# An antibody Fv against acetophenone carboxylase

The starting design was an antibody Fv modelled against acetophenone carboxylase from a Deltaproteobacteria bacterium, possibly a single domain of the protein. Every structure and outcome here was computed, not measured.

Target: MNHPLRENMDIATVDGADWIRCTRCQHRYCRADQDWRQFAKVRLLPPTQAGQLMSVLSGDYLLRQHYCPSCAVLLDTDFVEEKKNG

Starting design: VH: EVQLLQSGAELVRPGALVKLSCKASGFTSNRYSIHWVKQRPEQGLEWFGWIFISLGRTIYDPKFQGKASITADTSSNTAYLQLSSLTSEDTAVYYCAGNEGDDHYIVYWGQGTSVTVSS VL: DVLMTQTPLSLPVSLGDQASISCRSSQSLYYYNNNNDLEWYLQKPGQSPKLLIYKASNRLSGVPDRFSGSGSGTDFTLKISRVEAEDLGVYYCFQNMLFPATFGGGTKLEIK

Here is the predicted structure of the unmutated complex.
Amino acid sequence: MNHPLRENMDIATVDGADWIRCTRCQHRYCRADQDWRQFAKVRLLPPTQAGQLMSVLSGDYLLRQHYCPSCAVLLDTDFVEEKKNG
Amino acid sequence: EVQLLQSGAELVRPGALVKLSCKASGFTSNRYSIHWVKQRPEQGLEWFGWIFISLGRTIYDPKFQGKASITADTSSNTAYLQLSSLTSEDTAVYYCAGNEGDDHYIVYWGQGTSVTVSS
Amino acid sequence: DVLMTQTPLSLPVSLGDQASISCRSSQSLYYYNNNNDLEWYLQKPGQSPKLLIYKASNRLSGVPDRFSGSGSGTDFTLKISRVEAEDLGVYYCFQNMLFPATFGGGTKLEIK
Repeated sequence: MNHPLRENMDIATVDGADWIRCTRCQHRYCRADQDWRQFAKVRLLPPTQAGQLMSVLSGDYLLRQHYCPSCAVLLDTDFVEEKKNG
Repeated sequence: EVQLLQSGAELVRPGALVKLSCKASGFTSNRYSIHWVKQRPEQGLEWFGWIFISLGRTIYDPKFQGKASITADTSSNTAYLQLSSLTSEDTAVYYCAGNEGDDHYIVYWGQGTSVTVSS
Repeated sequence: DVLMTQTPLSLPVSLGDQASISCRSSQSLYYYNNNNDLEWYLQKPGQSPKLLIYKASNRLSGVPDRFSGSGSGTDFTLKISRVEAEDLGVYYCFQNMLFPATFGGGTKLEIK
């Protein structure tokens, strides 16, 4: 039985255990009680990739995308604080 | 047994275009990906893109966008690499390599295709 | 890009010696549950690369147990407990979970 979790992800029962998986390619990320973000590929981009107005975040934040390790479908996008080198 | 069979060596002139192939066999499902890796003479390995075959979804290293075009034909289980506007910097062996299922580790490698750009 | 720095560049050994190869990444490769996204490959002369180690310490099936991987975060090591002639070639570390995927510069293992 499948339960939607968010766009491109559901929870499916396999052999009595619940898994978070990709709805596009059926890649299994992790068990339902785990953090799926730790099992996805990550891309860090300039904030301007989210729109020209986001240039005010440059130098302070990066745009982070998580995507499926198998089919590369985008799973989420957020901003993360840019760690200063110093 | 999974095998990746790549097309033969290419000798081409600068400015030309070449299309290389990578035929996959032995995968147990259509849930597999093909990666492309460049190795210049006497140099190291450089990953530059990947395709998930059944959906045709691609990702490129930005440094190779415009140079490389990765496609697939799912009916023949073949991935293609097209290289355009060739220069001496494109002289290299090009490998295709693959993974299947939920494992993202690159296990299977083709034999490589040598591309020589000679003026 | 994640920079993968290998040392040494060249490693001459005698057969039977222990060999140790270092890989340092510019960003942490650690993720949930003590896993690290680091792979080791061997490319023998005239051949395609072959996967030896995945997730920093897991040997691929069929890889001899004289190969071992260790490390966490940004510092990783591949050890060969007793070098054999078939171990000659160039060793690469590789990460594939932080875009773009990147190889180390390579370490050539050669018999002196």

Numbering runs sequentially along each chain. Binder residues are marked VH or VL, and the rest belong to the target. VH lay against the loops around C25 and P69 to V73, while VL CDR-L3 met the strand spanning K41 to R43, with CDR-L1 nearby at Q38. Each mutant was compared with the template, the best design up to that point.

## VH S33->L

The replacement VH S33->L was predicted to fall far short of the template. This CDR-H1 serine had hydrogen-bonded to the backbone of S70, and the mutant could not be placed reliably. Leucine lacks a hydroxyl and probably crowded the loop.

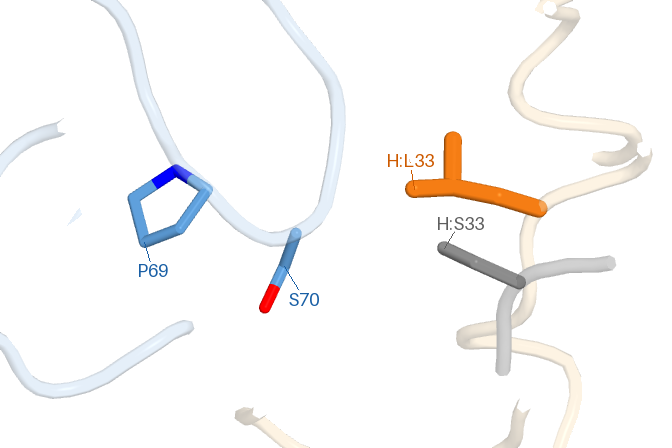
VH S33->L beside P69 and S70, with the old side chain gray, the new one orange and target residues blue. These views use one predicted model apiece and draw its polar contacts as dashes; only those that persist from model to model count as bonds in the text.

## VH R31->L, S33->L, G101->A and VL Y32->F

Bearing these replacements, the Fv was expected to bind much less strongly. VH R31 had bonded to the C25 backbone, VH G101 to S70, and VL Y32 had rested on Q34 and F39. No dependable pose emerged. VH S33->L could alone account for the loss, leaving the others unjudged.

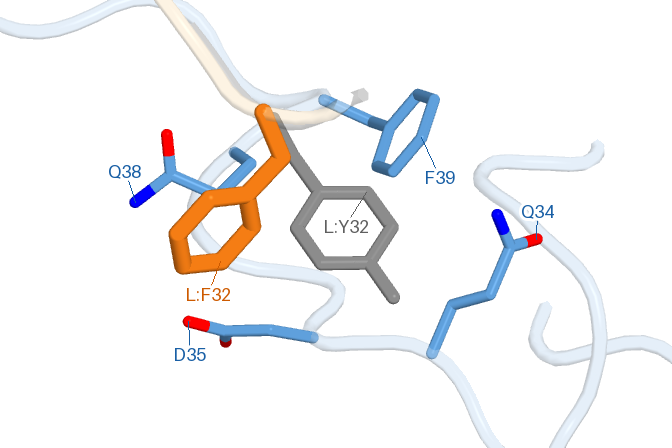
VL Y32->F, laid onto the earlier pose, near Q34, D35, Q38 and F39.

## VH W50->E

Modelled with the target, VH W50->E seemed a weaker binder. The CDR-H2 tryptophan had covered K41, Y67, P69 and A72, whereas the mutant's placement was uncertain. A possible charge pair with K41 apparently could not replace that broad ring.

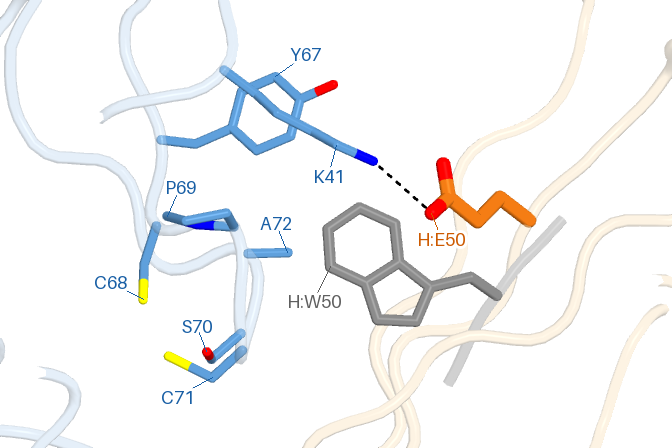
VH W50->E facing K41 and the stretch from Y67 to A72.

## VH F52->L

In predicted binding, VH F52->L was far inferior to the template. The CDR-H2 phenylalanine had lain across C25, S70 and C71. Leucine yielded no convincing complex, suggesting that this surface needed a flat ring as well as hydrophobicity.

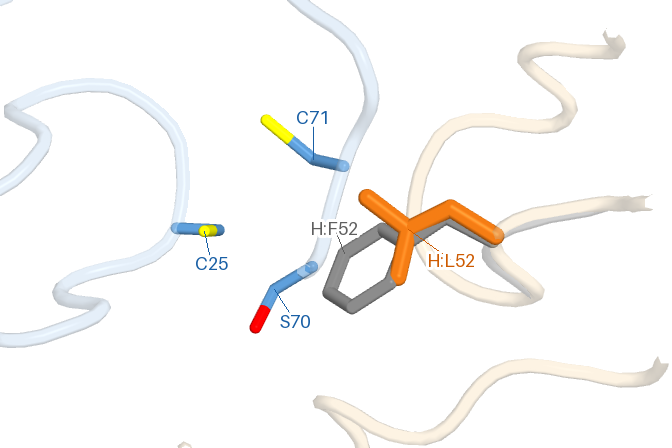
VH F52->L, laid onto the earlier pose, near C25, S70 and C71.

## VH F52->Y and R57->I

Computed binding deteriorated sharply after VH F52->Y and R57->I, and the pose became unreliable. Tyrosine preserved the ring, but isoleucine could not reproduce the hydrogen bonds from VH R57 to the C71 and A72 backbone. That loss was a plausible cause, though not an isolated one.

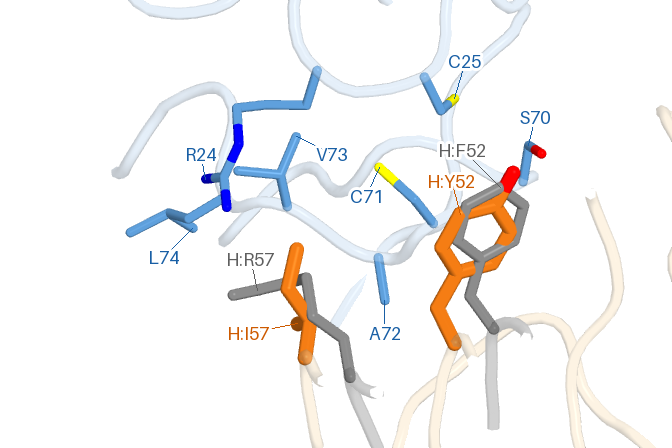
VH R57->I and F52->Y near R24, C25 and S70 to L74.

## VH F52->H, Y105->E and VL M97->L, F99->I

This set was predicted to underperform the template by a wide margin. It altered the ring over C25 and the CDR-L3 residues flanking V42, and charged VH position 105, which had no consistent contact. Without a trustworthy pose, no single replacement could be blamed.

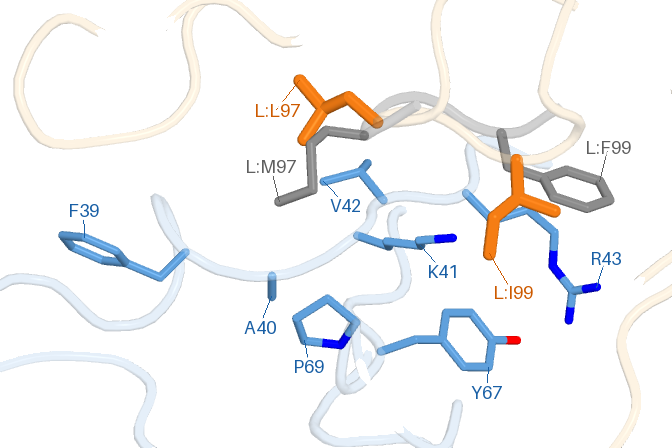
VL M97->L and F99->I near F39 to R43, Y67 and P69.

## VH R57->N

With VH R57->N, the Fv was expected to bind more strongly, and this mutant became the template. The CDR-H2 arginine had bonded to C71 and A72 and touched V73, but sat near the like-charged R24. Asparagine kept only the bond to the C71 backbone. Relief of repulsion probably outweighed the lost contacts.

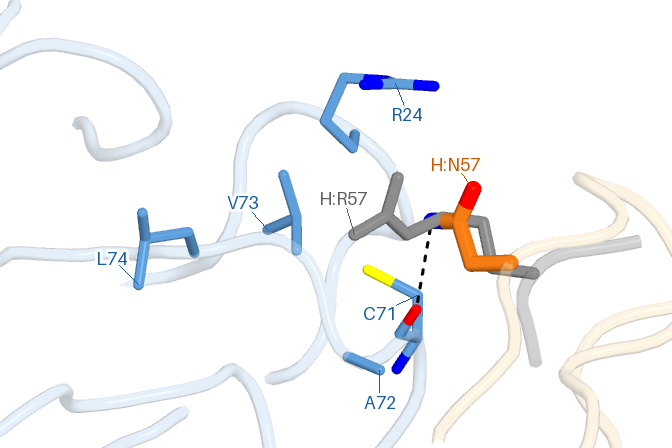
VH R57->N near R24 and C71 to L74.

## VL F99->I

The modelled VL F99->I mutant seemed no different as a binder and was set aside. Isoleucine retained the main-chain bond with V42 and the packing on R43, while also reaching K41, V42 and Y67. The wider contact brought no evident benefit, but the ring appeared dispensable.

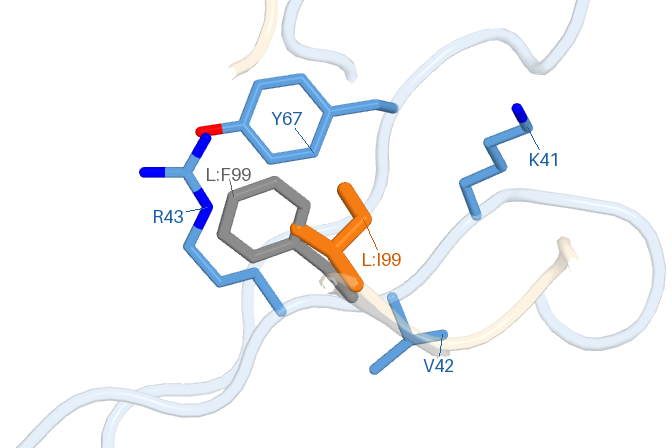
VL F99->I beside K41, V42, R43 and Y67.

## VH R31->Y, G101->L, H104->L and VL Y31->V

These replacements left predicted binding far below the template's, with no settled pose. VH R31 had bonded to C25 and VH G101 to S70, while VH H104 had grazed P69 and VL Y31 had touched F39. Leucine in place of glycine may have obstructed CDR-H3, but the effects were inseparable.

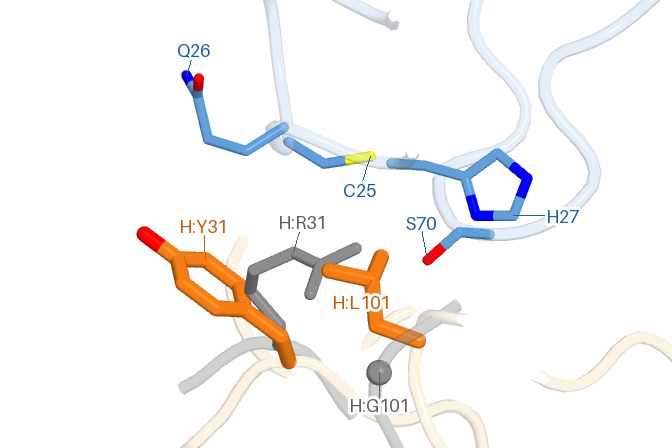
VH G101->L and R31->Y near C25, Q26, H27 and S70.

## VL M97->L and F99->I

Modelled binding declined after VL M97->L and F99->I. Both positions kept their main-chain bonds with V42, but leucine lost methionine's packing on A40 and K41. Since VL F99->I alone had been neutral, that lost packing was the likelier cause in this setting, despite contacts gained by VH.

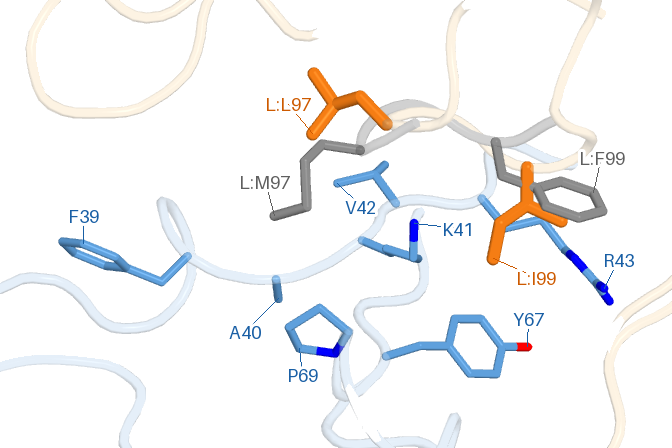
VL F99->I and M97->L near F39 to R43, Y67 and P69.

## VH D102->P and VL N96->D, M97->L, A101->F

This set was predicted to outperform the template and took its place. VH P102 only brushed H27, giving up the aspartate's salt bridge with R28, and VH G101 lost its bond to S70, while VH H104 settled onto P69 and S70.

VL D96 bonded to K41 through its backbone, and its charge may have suited that lysine. VL L97 again lost the packing on A40 and K41, but VL F101 now lay against K41, where alanine had made no lasting contact. The ring may have compensated, although the credit belonged to the whole set.

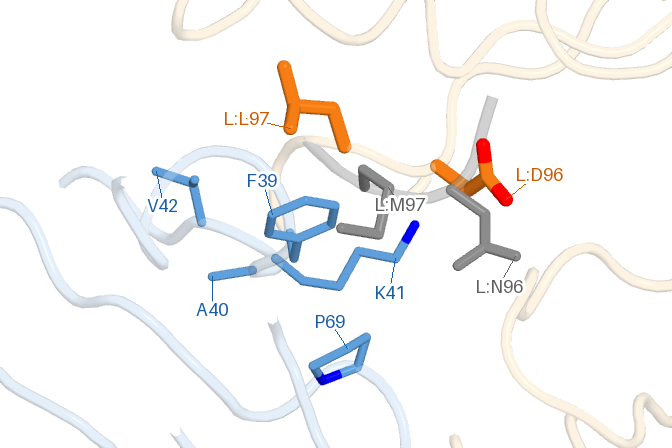
VL M97->L and N96->D near F39 to V42 and P69.

## VL S28->D and Y32->P

Carrying VL S28->D and Y32->P, the Fv had essentially unchanged predicted affinity, so the template stayed. VL position 28 made no steady contact either way. Proline gave up tyrosine's packing on D35, R37 and Q38 and its bond to R64, and VL Y31 also lost contact with V42 and R64. The contacts did not explain why this cost so little.

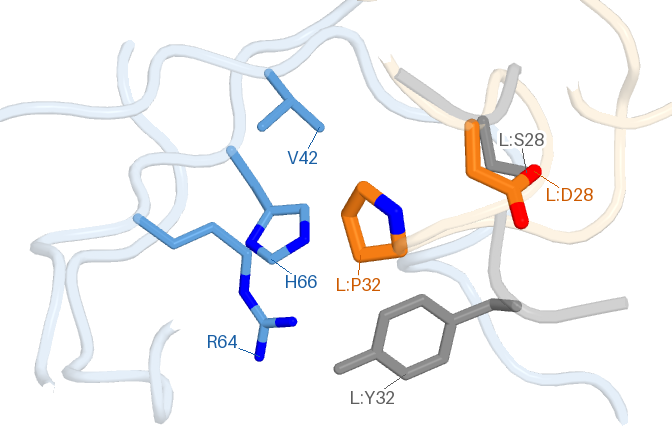
VL Y32->P and S28->D, with the old binder laid onto the new pose, near V42, R64 and H66.

## VL L98->Y and F99->I

The mutant with VL L98->Y and F99->I seemed a stronger binder in the model and became the template. Tyrosine lay on V42 and L44 as leucine had, while isoleucine kept its predecessor's contacts and added packing on V42. The pair perhaps fitted the strand more closely. Isoleucine's earlier neutrality hinted at a role for tyrosine, but came from a different template.

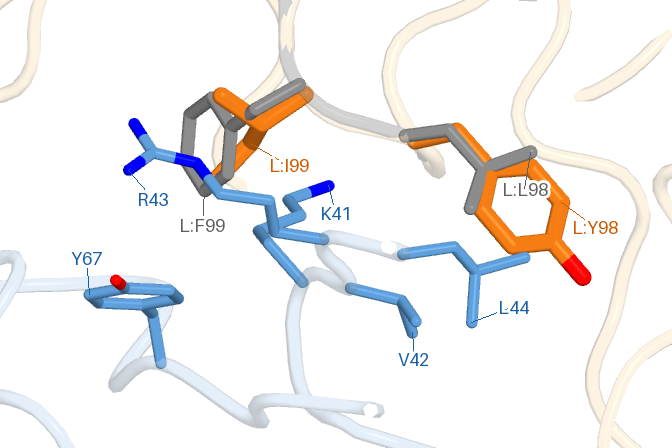
VL F99->I and L98->Y along K41 to L44, with Y67.

## VH I59->L and VL Y31->F

Together, VH I59->L and VL Y31->F made the Fv far inferior in predicted binding, and no pose was credible. The CDR-H2 isoleucine had fitted against Y67 and A72, and the CDR-L1 tyrosine had hydrogen-bonded to R64 and H66. Either the altered branching or the missing hydroxyl could have been responsible.

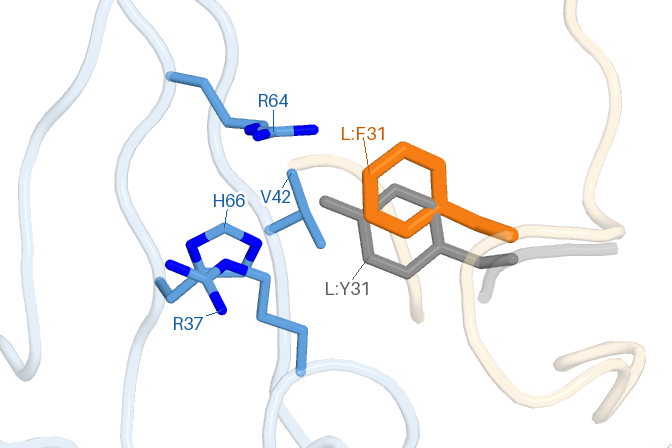
VL Y31->F, laid onto the earlier pose, near R37, V42, R64 and H66.

## VH F52->Y and I59->V

Computed binding fell steeply after VH F52->Y and I59->V, again without a reliable pose. Tyrosine added a hydroxyl to the ring over C25, S70 and C71. Valine shortened the side chain against Y67 and A72, possibly leaving a gap.

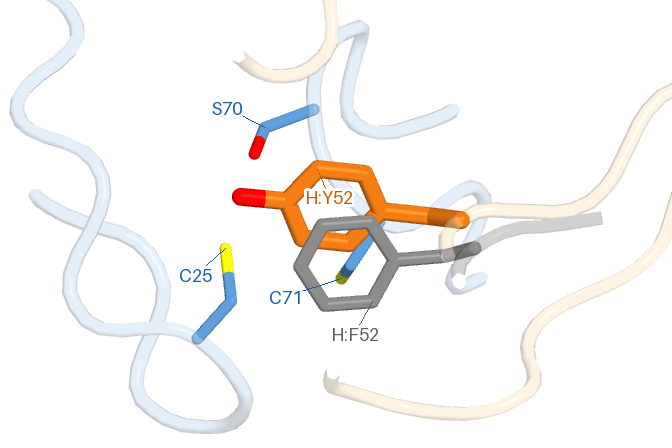
VH F52->Y, laid onto the earlier pose, near C25, S70 and C71.

## VH F52->Y and VL Y98->W

This pair was predicted to match the template and was not retained. VH Y52 still covered C25, S70 and C71, and VL W98 still covered V42 and L44. Tyrosine was therefore tolerable here, shifting suspicion for its earlier losses toward VH R57->I and I59->V.

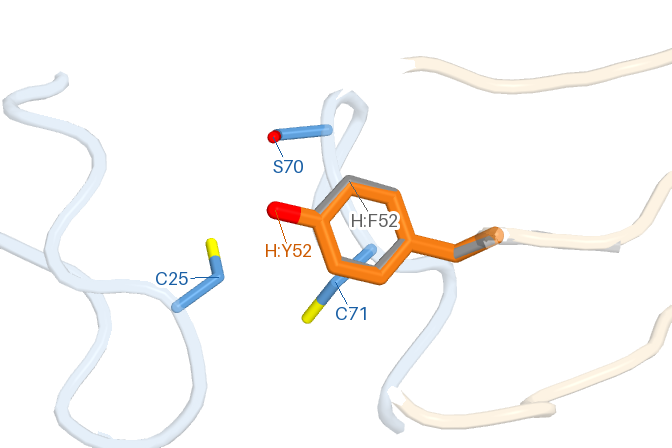
VH F52->Y beside C25, S70 and C71.

## VH N30->D and VL Y30->L

With VH N30->D and VL Y30->L, expected binding strength held level, and the template stood. Neither position engaged the target consistently before or after, which probably explained the indifference.

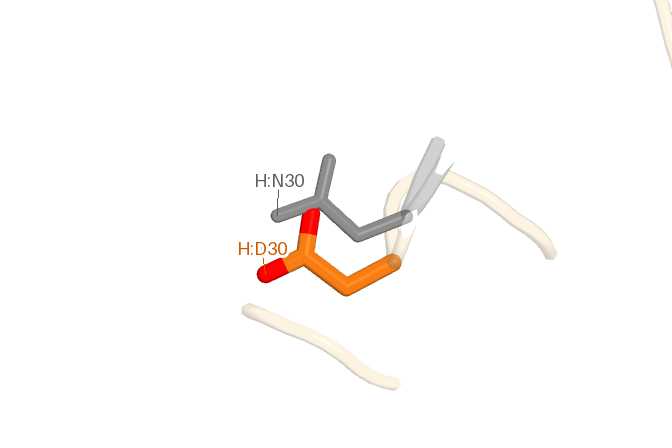
VH N30->D, with no target residue close enough to be drawn.

## The final design and the target's preferences

The best design carried VH R57->N and D102->P with VL N96->D, M97->L, L98->Y, F99->I and A101->F. It was predicted to bind far better than the start, with moderate confidence in the interface.

Final design: VH: EVQLLQSGAELVRPGALVKLSCKASGFTSNRYSIHWVKQRPEQGLEWFGWIFISLGNTIYDPKFQGKASITADTSSNTAYLQLSSLTSEDTAVYYCAGNEGPDHYIVYWGQGTSVTVSS VL: DVLMTQTPLSLPVSLGDQASISCRSSQSLYYYNNNNDLEWYLQKPGQSPKLLIYKASNRLSGVPDRFSGSGSGTDFTLKISRVEAEDLGVYYCFQDLYIPFTFGGGTKLEIK

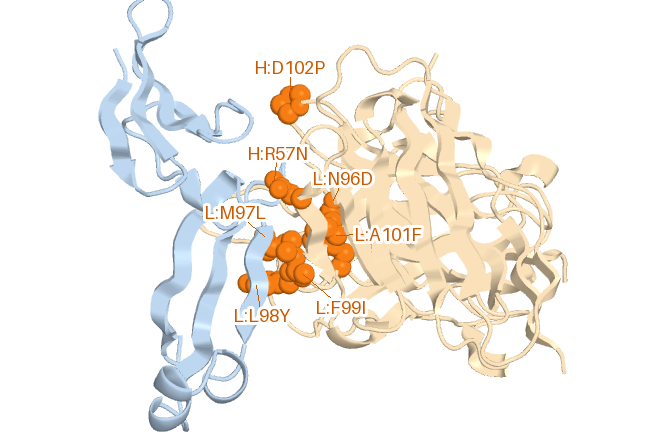
The final complex, with the target pale blue, the binder pale orange and side chains that differ from the start as orange spheres.

Against the target's loops, the predictions favored a small hydrogen-bonding residue at VH 33, tryptophan at VH 50, phenylalanine or tyrosine at VH 52, and neutral, polar asparagine at VH 57. Isoleucine at VH 59 and tyrosine at VL 31 seemed worth keeping, though neither was replaced alone.

Along the strand, they favored main-chain bonds from VL 97 and 99 to V42, an aromatic residue at VL 98 paired with isoleucine at VL 99, and K41 surrounded by VL F101, VL D96 and a salt bridge from VL D37. They argued against bulk at VH 33, giving up the rings at VH 50 or 52, positive charge beside R24, and leucine at VL 97 without the replacements that accompanied it in the final design.